A phenylalanine, the last residue of the target chain shown here, sits in a loop beside a site rich in leucine, isoleucine and valine and dotted with charged side chains. The target is the large subunit of acetolactate synthase from Bacteroidota, or possibly one domain of it.

Target sequence: MQKKPFIIAGQGIILGKAEKEFIQFAEKSGIPVAWTVLGMSAIPTNHPQAVGMVGMHGNYGPNILTNECDVLIAVGMRFDDRVTGRLDQYAKQARIIHLDIDKAEINKNVKVEVPVLGNCKETLPLLTQLIAPRTTF

The binder is a 64-residue miniprotein with three helices.

Starting sequence: MKKLLRQILYAAIRLHLIFNEDAEPVIIQFLFILKDDDDDDDDEVEDFEAEAKEILEEVKKELQ

Co-folded model of the target and the binder:
Amino acid sequence: MQKKPFIIAGQGIILGKAEKEFIQFAEKSGIPVAWTVLGMSAIPTNHPQAVGMVGMHGNYGPNILTNECDVLIAVGMRFDDRVTGRLDQYAKQARIIHLDIDKAEINKNVKVEVPVLGNCKETLPLLTQLIAPRTTF
Amino acid sequence: MKKLLRQILYAAIRLHLIFNEDAEPVIIQFLFILKDDDDDDDDEVEDFEAEAKEILEEVKKELQ
């Protein structure tokens, strides 16, 4: 049975100056990519895997993908209410992989199955080296 | 660095197994990365290999 993965790009990519590293990860993974308003410049909006913005002011489609995915990869983002809305209804089916520099944000608002603590500039290249390339989802 | 690498390995293995993909290539690449670091002791690489296999088995049990 095919899984439905989804990537959300957050501000930590921009603050860590890890845009190249993020794009390399996303392209190798083949996983569709959305962004928060604060992560907007992490990937070009015309990139083939780019699906739009999530959160309170985001698009309907990317918000639906978030709640329908079974694997959510949150890169450099905080799970605040402007992104999640109602926490009890947010991504309830998803197993969450959370890349964040701030340990206090991991498991704060949502349960994170796989925490990756560190600067995205350092963690993204390491993860990219370990994953197998995927061409489609 | 070693704590970070263990976190990355766990995430990569879990991602592959969630997609029903073989995780053994992830372990092989992980060991290759370790051999490229300036380590003082090759025995640490053997310890990481054993730990990586334990992580793989743990994740397999969690996904059952």
């Amino acid at each position: 049975m095919q899984k439905k993965p989804f990537i959300i790009a957050g501000q930590g990519i921009i603050l860590g100056k890890a845009e190249k590293e993020f794009i390399q990860f996303a392209e190798k993974s083949g996983i569709p990519v959305a962004w928060t308003v604060l992560g907007m410049s992490a990937i070009p909006t015309n990139h083939p895997q780019a699906v739009g913005m999530v959160g309170m002011h985001g698009n309907y489609g990317p918000n639906i993908l978030t709640n329908e995915c079974d694997v959510l990869i949150a890169v450099g983002m905080r799970f605040d209410d402007r992104v999640t809305g109602r926490l009890d209804q947010y991504a309830k089916q998803a197993r969450i992989i959370h890349l964040d520099i701030d340990k206090a944000e991991i498991n704060k608002n949502v349960k994170v199955e796989v925490p990756v603590l560190g600067n995205c500039k350092e963690t993204l290249p390491l993860l990219t080296q370990l994953i197998a390339p995927r061409t489609t989802f | 660095m070693k704590k970070l690498l263990r976190q990355i390995l766990y995430a990569a293995i879990r991602l592959h197994l969630i997609f029903n993909e073989d995780a053994e290539p992830v372990i092989i690449q992980f060991l290759f990365i370790l051999k490229d670091d300036d380590d003082d002791d090759d025995d640490e690489v053997e310890d990481f290999e054993a730990e990586a296999k334990e992580i793989l088995e743990e994740v397999k049990k969690e996904l059952q």

All structures and effects described here are computed rather than measured, and each comparison rests on how a model scores the predicted interface. Each design is made from the best one so far, called the reference, and its replacements are carried forward only if it becomes the new reference.

## Design 1: Arg14 and Ile18

R14F+I18Y puts two aromatic rings on helix 1 of the starting binder, which has no reliably modelled position on the target and so no contacts to describe. Predicted affinity increases greatly, and this design becomes the reference.

Phe14 lies against target Val71, Arg95, Ile97, Glu113 and Val114. Tyr18 rests on target Lys3, Pro5, Asp70 and Val71, hydrogen bonding to Asp70 and the Lys4 backbone, while its own backbone bonds to Lys3. The rings probably anchor the helix by covering nonpolar surface, although their contributions cannot be separated.

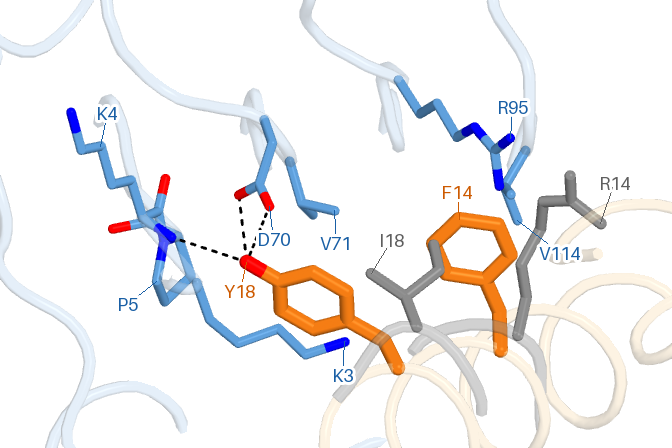
I18Y and R14F, with old side chains gray, new ones orange, and target residues, including Asp70, Val71 and Arg95, blue. Dashes in these pictures mark polar contacts in a single prediction; the discussion ignores those that don't recur across predictions.

## Design 2: Tyr10, Phe19 and Glu62

Y10L+F19Y+E62H alters Tyr10, which touches target Val114; Phe19, which meets target Pro5, Ile31 and Arg134; and Glu62 in helix 3, which adjoins target Glu113 and bonds through its backbone to Arg95. The calculation disfavors the combination.

Leu10 still reaches Val114, but Tyr19 keeps only Arg134 and His62 scarcely reaches the target. Either loss could outweigh a new contact between binder Ile8 and target Val116.

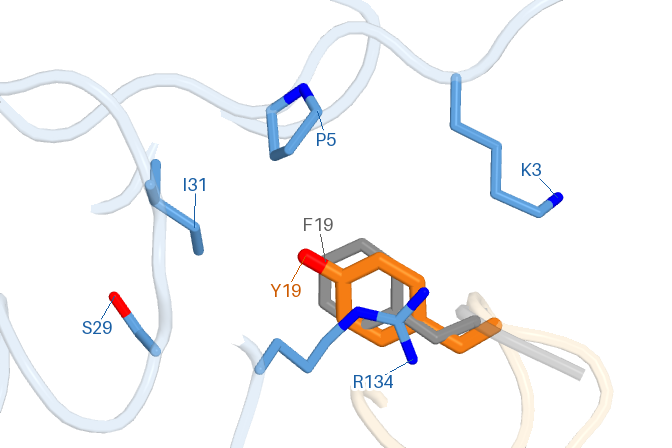
F19Y beside target Pro5, Ile31 and Arg134.

## Design 3: Tyr18, Ile33 and Leu63

Y18R+I33L+L63R changes every helix. Tyr18 holds the hydrogen bonds around target Asp70, Ile33 touches target Gln129 and Leu130, and Leu63 leans on target Arg95. The set is predicted to weaken binding severely.

No dependable binding mode remains. Arginines placed near target Lys3 and Arg95 may be repelled, but no single replacement can be blamed.

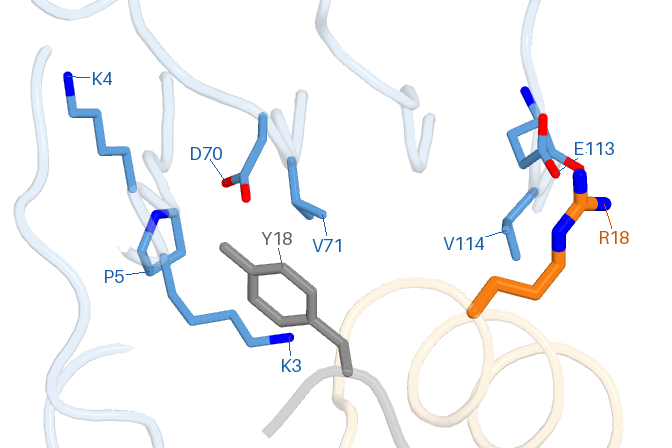
Y18R, laid onto the reference pose, near target Lys3, Asp70 and Val71.

## Design 4: Leu4 and Glu62

L4T+E62R replaces a helix 1 leucine touching target Glu122 and Thr123, and the glutamate next to the like-charged target Glu113. The pair is expected to enhance affinity and gives the new reference.

Thr4 hydrogen bonds to the backbone of target Leu117. Arg62 forms a salt bridge with Glu113 and preserves the backbone bond to Arg95. Turning repulsion into attraction is a plausible benefit, as is the added hydrogen bond.

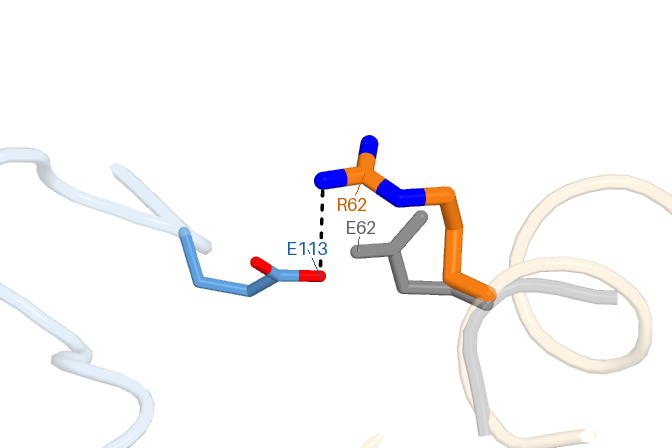
E62R beside target Glu113.

## Design 5: Gln7 and Tyr18

Q7M+Y18E removes the tyrosine beside target Asp70 and a helix 1 glutamine that lies along target Pro115 and Val116, bonding to the Leu117 backbone. Predicted affinity is essentially unchanged.

Met7 exchanges that hydrogen bond for packing against Leu117. Glu18 pairs with target Lys3 and still touches Val71, while binder Phe19 gains target Lys3 and Phe137. These gains may offset the lost hydrogen bonds.

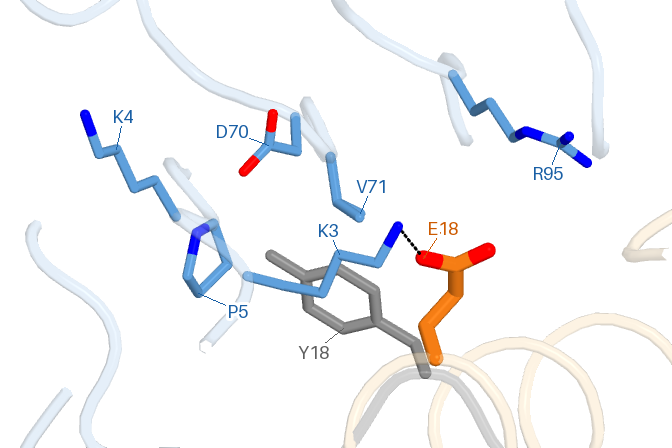
Y18E among target Lys3, Pro5, Asp70 and Val71.

## Design 6: Gln7, Phe19 and Glu21

Q7H+F19L+E21D changes the glutamine bonded to target Leu117, the phenylalanine on target Pro5, Ile31 and Arg134, and a loop glutamate paired with Arg134. The design is inferior by the score.

His7 keeps the hydrogen bond. Leu19 gives up Pro5 and Ile31 for target Phe137, and the shorter Asp21 makes no lasting contact, although binder Asn20 now bonds to Arg134. Binder Val26 also leaves target Leu130, so the cost may lie in rearrangement around the loop.

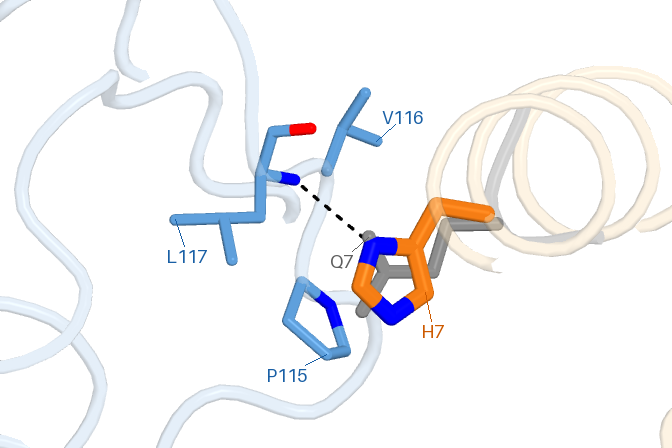
Q7H along target Pro115, Val116 and Leu117.

## Design 7: Lys2 and Ala50

K2S+A50V alters a residue near the binder's amino terminus and another in helix 3, neither in sustained contact with the target. The calculation shows no real preference. The new side chains also stay clear of the interface, which probably explains the result.

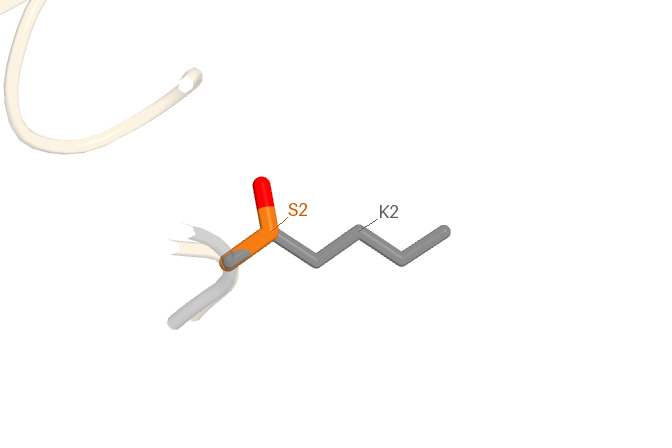
K2S, with no target residue close enough to be drawn.

## Design 8: Ile8 and Gln29

I8T+Q29K replaces an isoleucine against target Thr123, Leu126 and Leu127, and a helix 2 glutamine on target Leu130. Predicted affinity holds about level.

Thr8 keeps both leucines and Lys29 still meets Leu130, though the Thr123 contact lapses and binder Phe14 loses target Val71. Threonine, branched like isoleucine, apparently preserves enough packing.

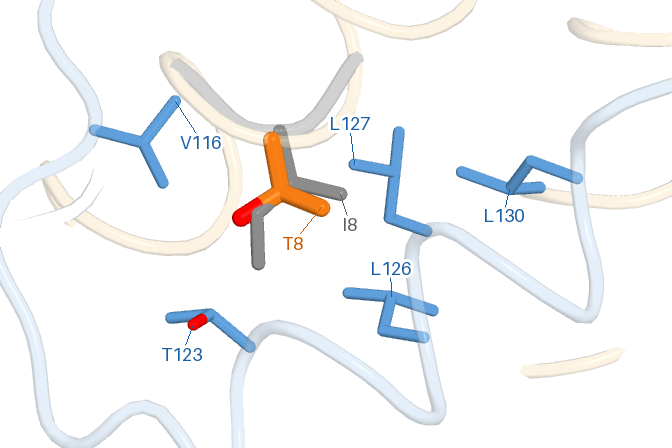
I8T facing target Thr123, Leu126 and Leu127.

## Design 9: Phe14 and Tyr18

F14E+Y18F revisits the ring spread across the target's strands and the ring bonded to target Lys4 and Asp70. Together the replacements are expected to reduce affinity.

Glu14 gains a salt bridge to target Arg95 but sits near the negative Glu113. Phe18 retains the packing, yet without a hydroxyl loses both side-chain hydrogen bonds. Binder Tyr10 leaves target Val114, and binder Arg62 loses its bond to Arg95. The new ion pair seems too little compensation.

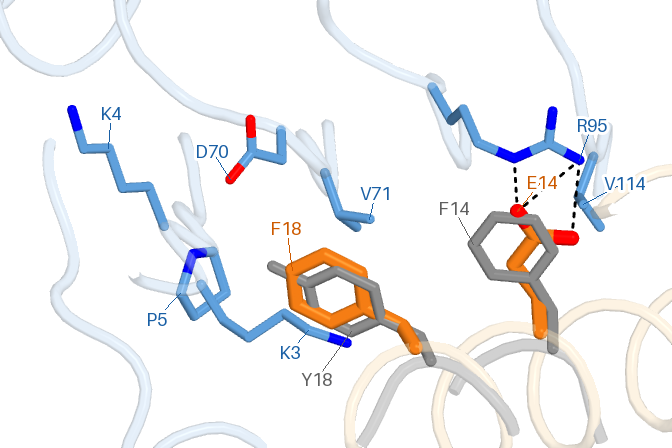
Y18F and F14E with target Lys4, Asp70, Arg95 and Val114.

## Design 10: Ile8 and Pro25

I8T+P25E again changes the isoleucine on target Thr123, Leu126 and Leu127, now with a helix 2 proline outside the interface. By the score, this design and the reference are comparable.

Thr8 touches the two leucines, and Glu25 finds no regular partner. This supports the inference that position 8 tolerates threonine.

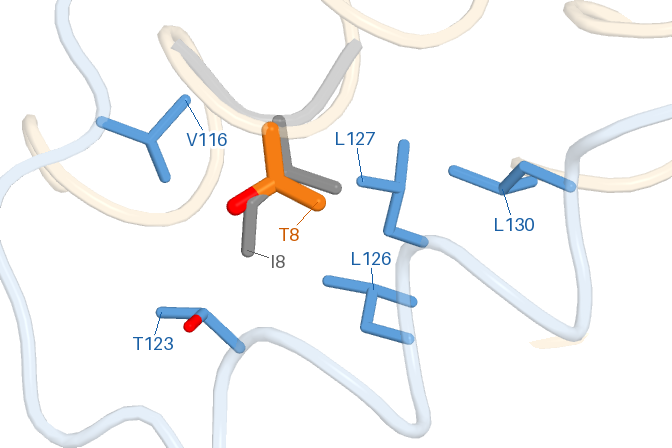
I8T with target Val116, Thr123, Leu126 and Leu127.

## Design 11: Glu21 and Phe30

E21R+F30L reverses the charge paired with target Arg134 and shrinks a helix 2 side chain resting on target Leu130. Binding is predicted to stay much the same.

Arg21 settles against target Ala132. Leu30 keeps Leu130 and, along with binder Ile33, gains target Leu126. The salt bridge may be worth little, as is common for exposed ion pairs, or the added packing may replace it.

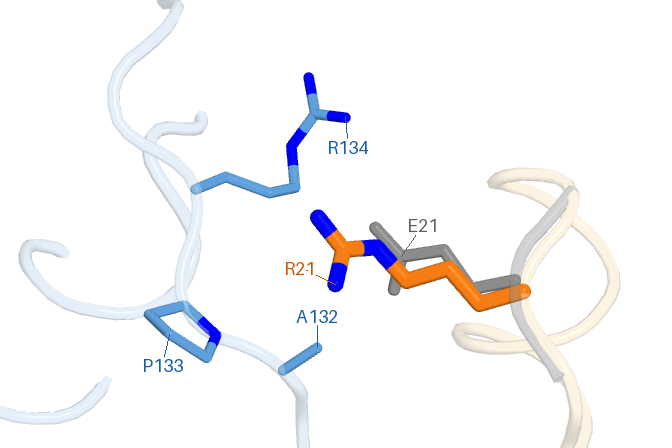
E21R near target Ala132, Pro133 and Arg134.

## Design 12: Ala12 and Glu21

A12W+E21Q enlarges a helix 1 alanine facing target Leu130 and neutralizes the partner of target Arg134. Predicted affinity decreases sharply.

Trp12 touches target Leu130 and Ile131 and bonds to the Leu130 backbone. However, binder His16 loses Ile131 and its hydrogen bonds to the backbones of Leu130 and Ala132, and Gln21 disengages. Since design 11 tolerates losing the salt bridge, crowding by tryptophan is the likelier cause.

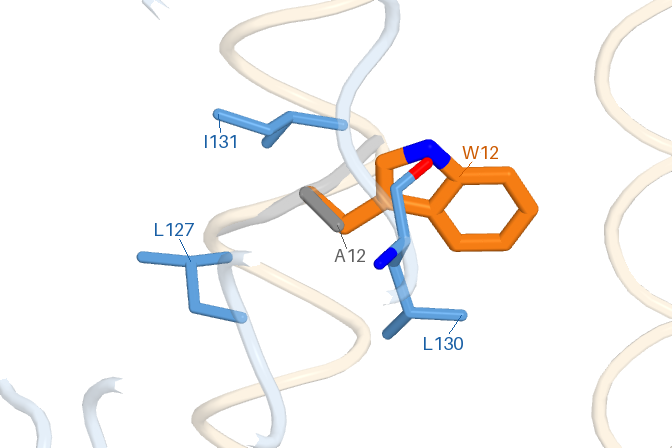
A12W against target Leu127, Leu130 and Ile131.

## Design 13: Tyr10, Ala12 and Phe14

Y10F+A12L+F14I changes the tyrosine on target Val114, the alanine on target Leu130 and the ring spanning the target's strands. This design is far inferior by the score.

Phe10 keeps Val114, which is also the only partner left to Ile14. Leu12 adds target Leu127 and Ile131, but binder His16 again loses its hydrogen bonds. Excess bulk at position 12 and poor coverage at 14 may both contribute, despite a few contacts gained elsewhere.

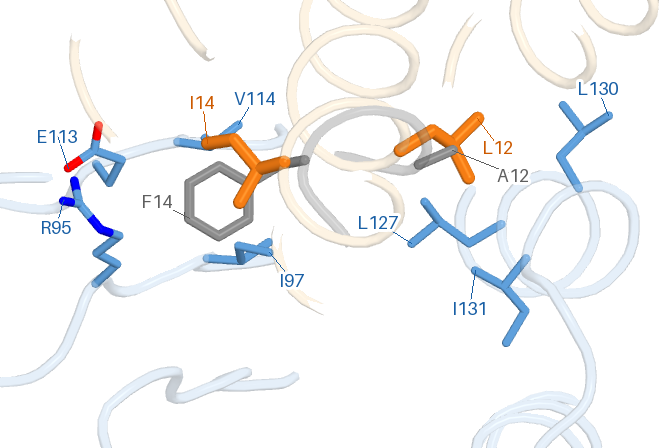
F14I and A12L with target Arg95, Ile97, Val114 and Leu130.

## Design 14: Gln7 and Tyr10

Q7V+Y10F alters the two side chains lying along the target strand from Val114 to Leu117. The pair is predicted to weaken binding.

Phe10 stays on Val114, whereas Val7 reaches only Val116, and neither it nor binder Thr4 bonds to Leu117. Methionine at position 7 also lacks the bond yet is tolerated in design 5, so valine's short reach may matter more.

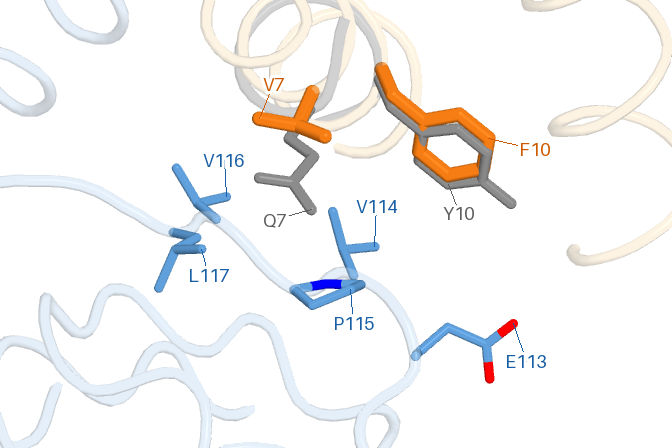
Q7V and Y10F along target Val114, Pro115, Val116 and Leu117.

## Design 15: Ile8, His16 and Phe19

I8T+H16M+F19A replaces the isoleucine on target Thr123, Leu126 and Leu127, the histidine bonded to target Leu130 and Ala132, and the phenylalanine on target Pro5, Ile31 and Arg134. The calculation favors this design, which becomes the reference.

Thr8 keeps the leucines, Met16 lies against target Ile131 and Ala132 without hydrogen bonds, and Ala19 touches target Arg134 and Phe137. Binder Tyr18 also gains Phe137 and Asn20 bonds to target Lys3, while Phe14 loses target Val71. Because I8T appears in two neutral designs, the benefit probably comes from position 16, 19 or both, perhaps through a better fit to the target's terminal loop.

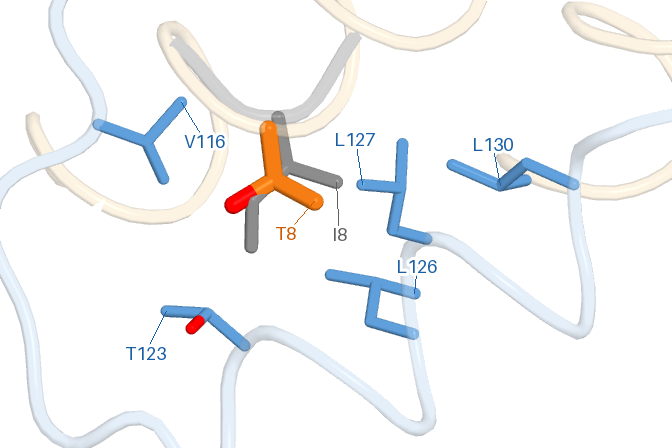
I8T beside target Leu126, Leu127 and Leu130.

## Design 16: Leu15, Glu21 and Phe30

L15E+E21I+F30E changes a helix 1 leucine on target Ile73 and Ile97, the glutamate paired with target Arg134, and the phenylalanine on target Leu130. The set is expected to reduce affinity drastically.

The binder can no longer be placed with confidence. A likely reason is the cost of stripping water from two carboxylates to press them against nonpolar side chains.

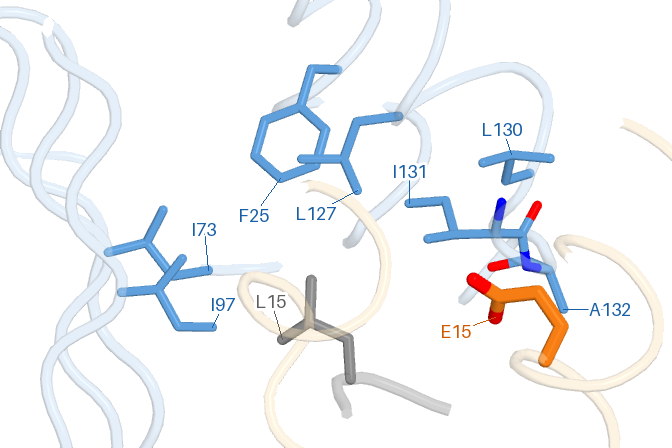
L15E, laid onto the reference pose, near target Phe25, Ile73 and Ile97.

## Design 17: Tyr10 and Ala12

Y10F+A12P alters the partners of target Val114 and Leu130. The result is strongly disfavored by the calculation.

Phe10 keeps its contact and Pro12 adds target Leu127, but the binder shifts: Thr4 loses its bond to target Leu117, and Gln7 leaves target Pro115. Proline lacks the backbone hydrogen that a helix needs and probably distorts helix 1.

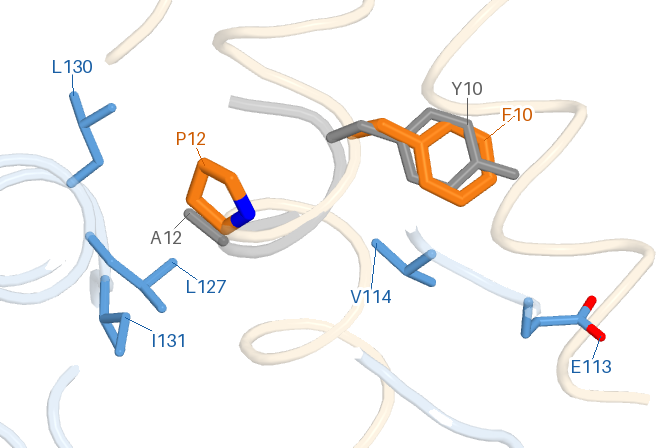
A12P and Y10F with target Val114, Leu127 and Leu130.

## Design 18: Ala11 and Ala12

A11P+A12K replaces one alanine that just grazes target Ile97, Val114, Val116 and Leu127, and another that rests on Leu130. Predicted affinity decreases steeply.

The model finds no convincing arrangement of the complex. Proline may disrupt the helix, and lysine brings bulk and charge to a close nonpolar contact; either could be responsible.

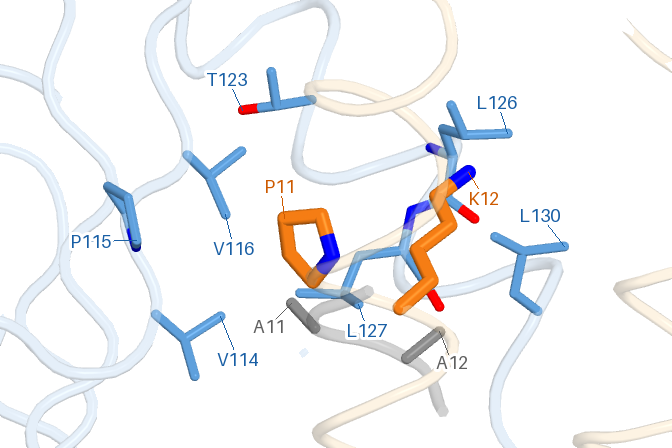
A12K and A11P, laid onto the reference pose, near target Val116, Leu127 and Leu130.

## What the target asks of a binder

Design 15 is the best overall and is far superior to the start by the score. It carries L4T+I8T+R14F+H16M+I18Y+F19A+E62R.

Final sequence: MKKTLRQTLYAAIFLMLYANEDAEPVIIQFLFILKDDDDDDDDEVEDFEAEAKEILEEVKKRLQ

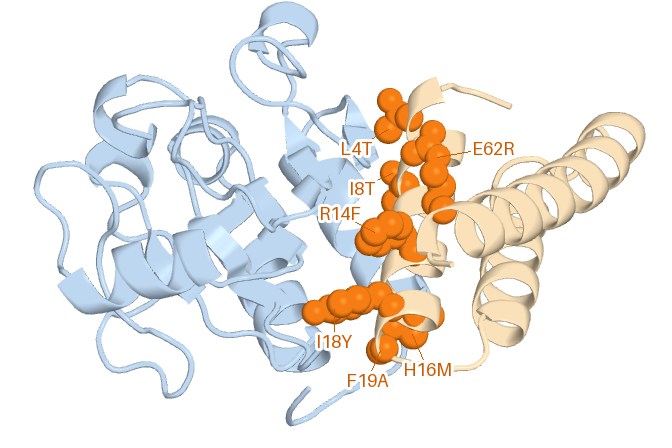
The final complex, with the target pale blue, the binder pale orange and the side chains that differ from the start as orange spheres.

The predictions favor an unbroken helix 1 with a nonpolar center: an aromatic ring at position 14 over target Arg95, Ile97 and Val114, leucine at 15 on Ile73 and Ile97, and alanines at 11 and 12. Every design that replaces Ala12 is strongly disfavored, although none changes it alone. Helix 2 adds cover over target Leu126 and Leu130, with nonpolar residues at 26, 30 and 33.

Around this center, the calculation favors matched polar groups. Binder Thr4 and Gln7 bond to the target Leu117 backbone, and Arg62 pairs with target Glu113. Tyr18 combines packing with hydrogen bonds near target Asp70, though glutamate there is tolerated alongside Met7. Methionine at 16 and alanine at 19, tested together, suit the target's terminal loop, while positions 2, 8, 25, 29 and 50 accept the replacements tried.

The predictions argue against proline within helix 1, bulk at 12, a short branched side chain at 7, and charges that face nonpolar surface or like charges. These remain inferences from combined replacements in a modelled complex.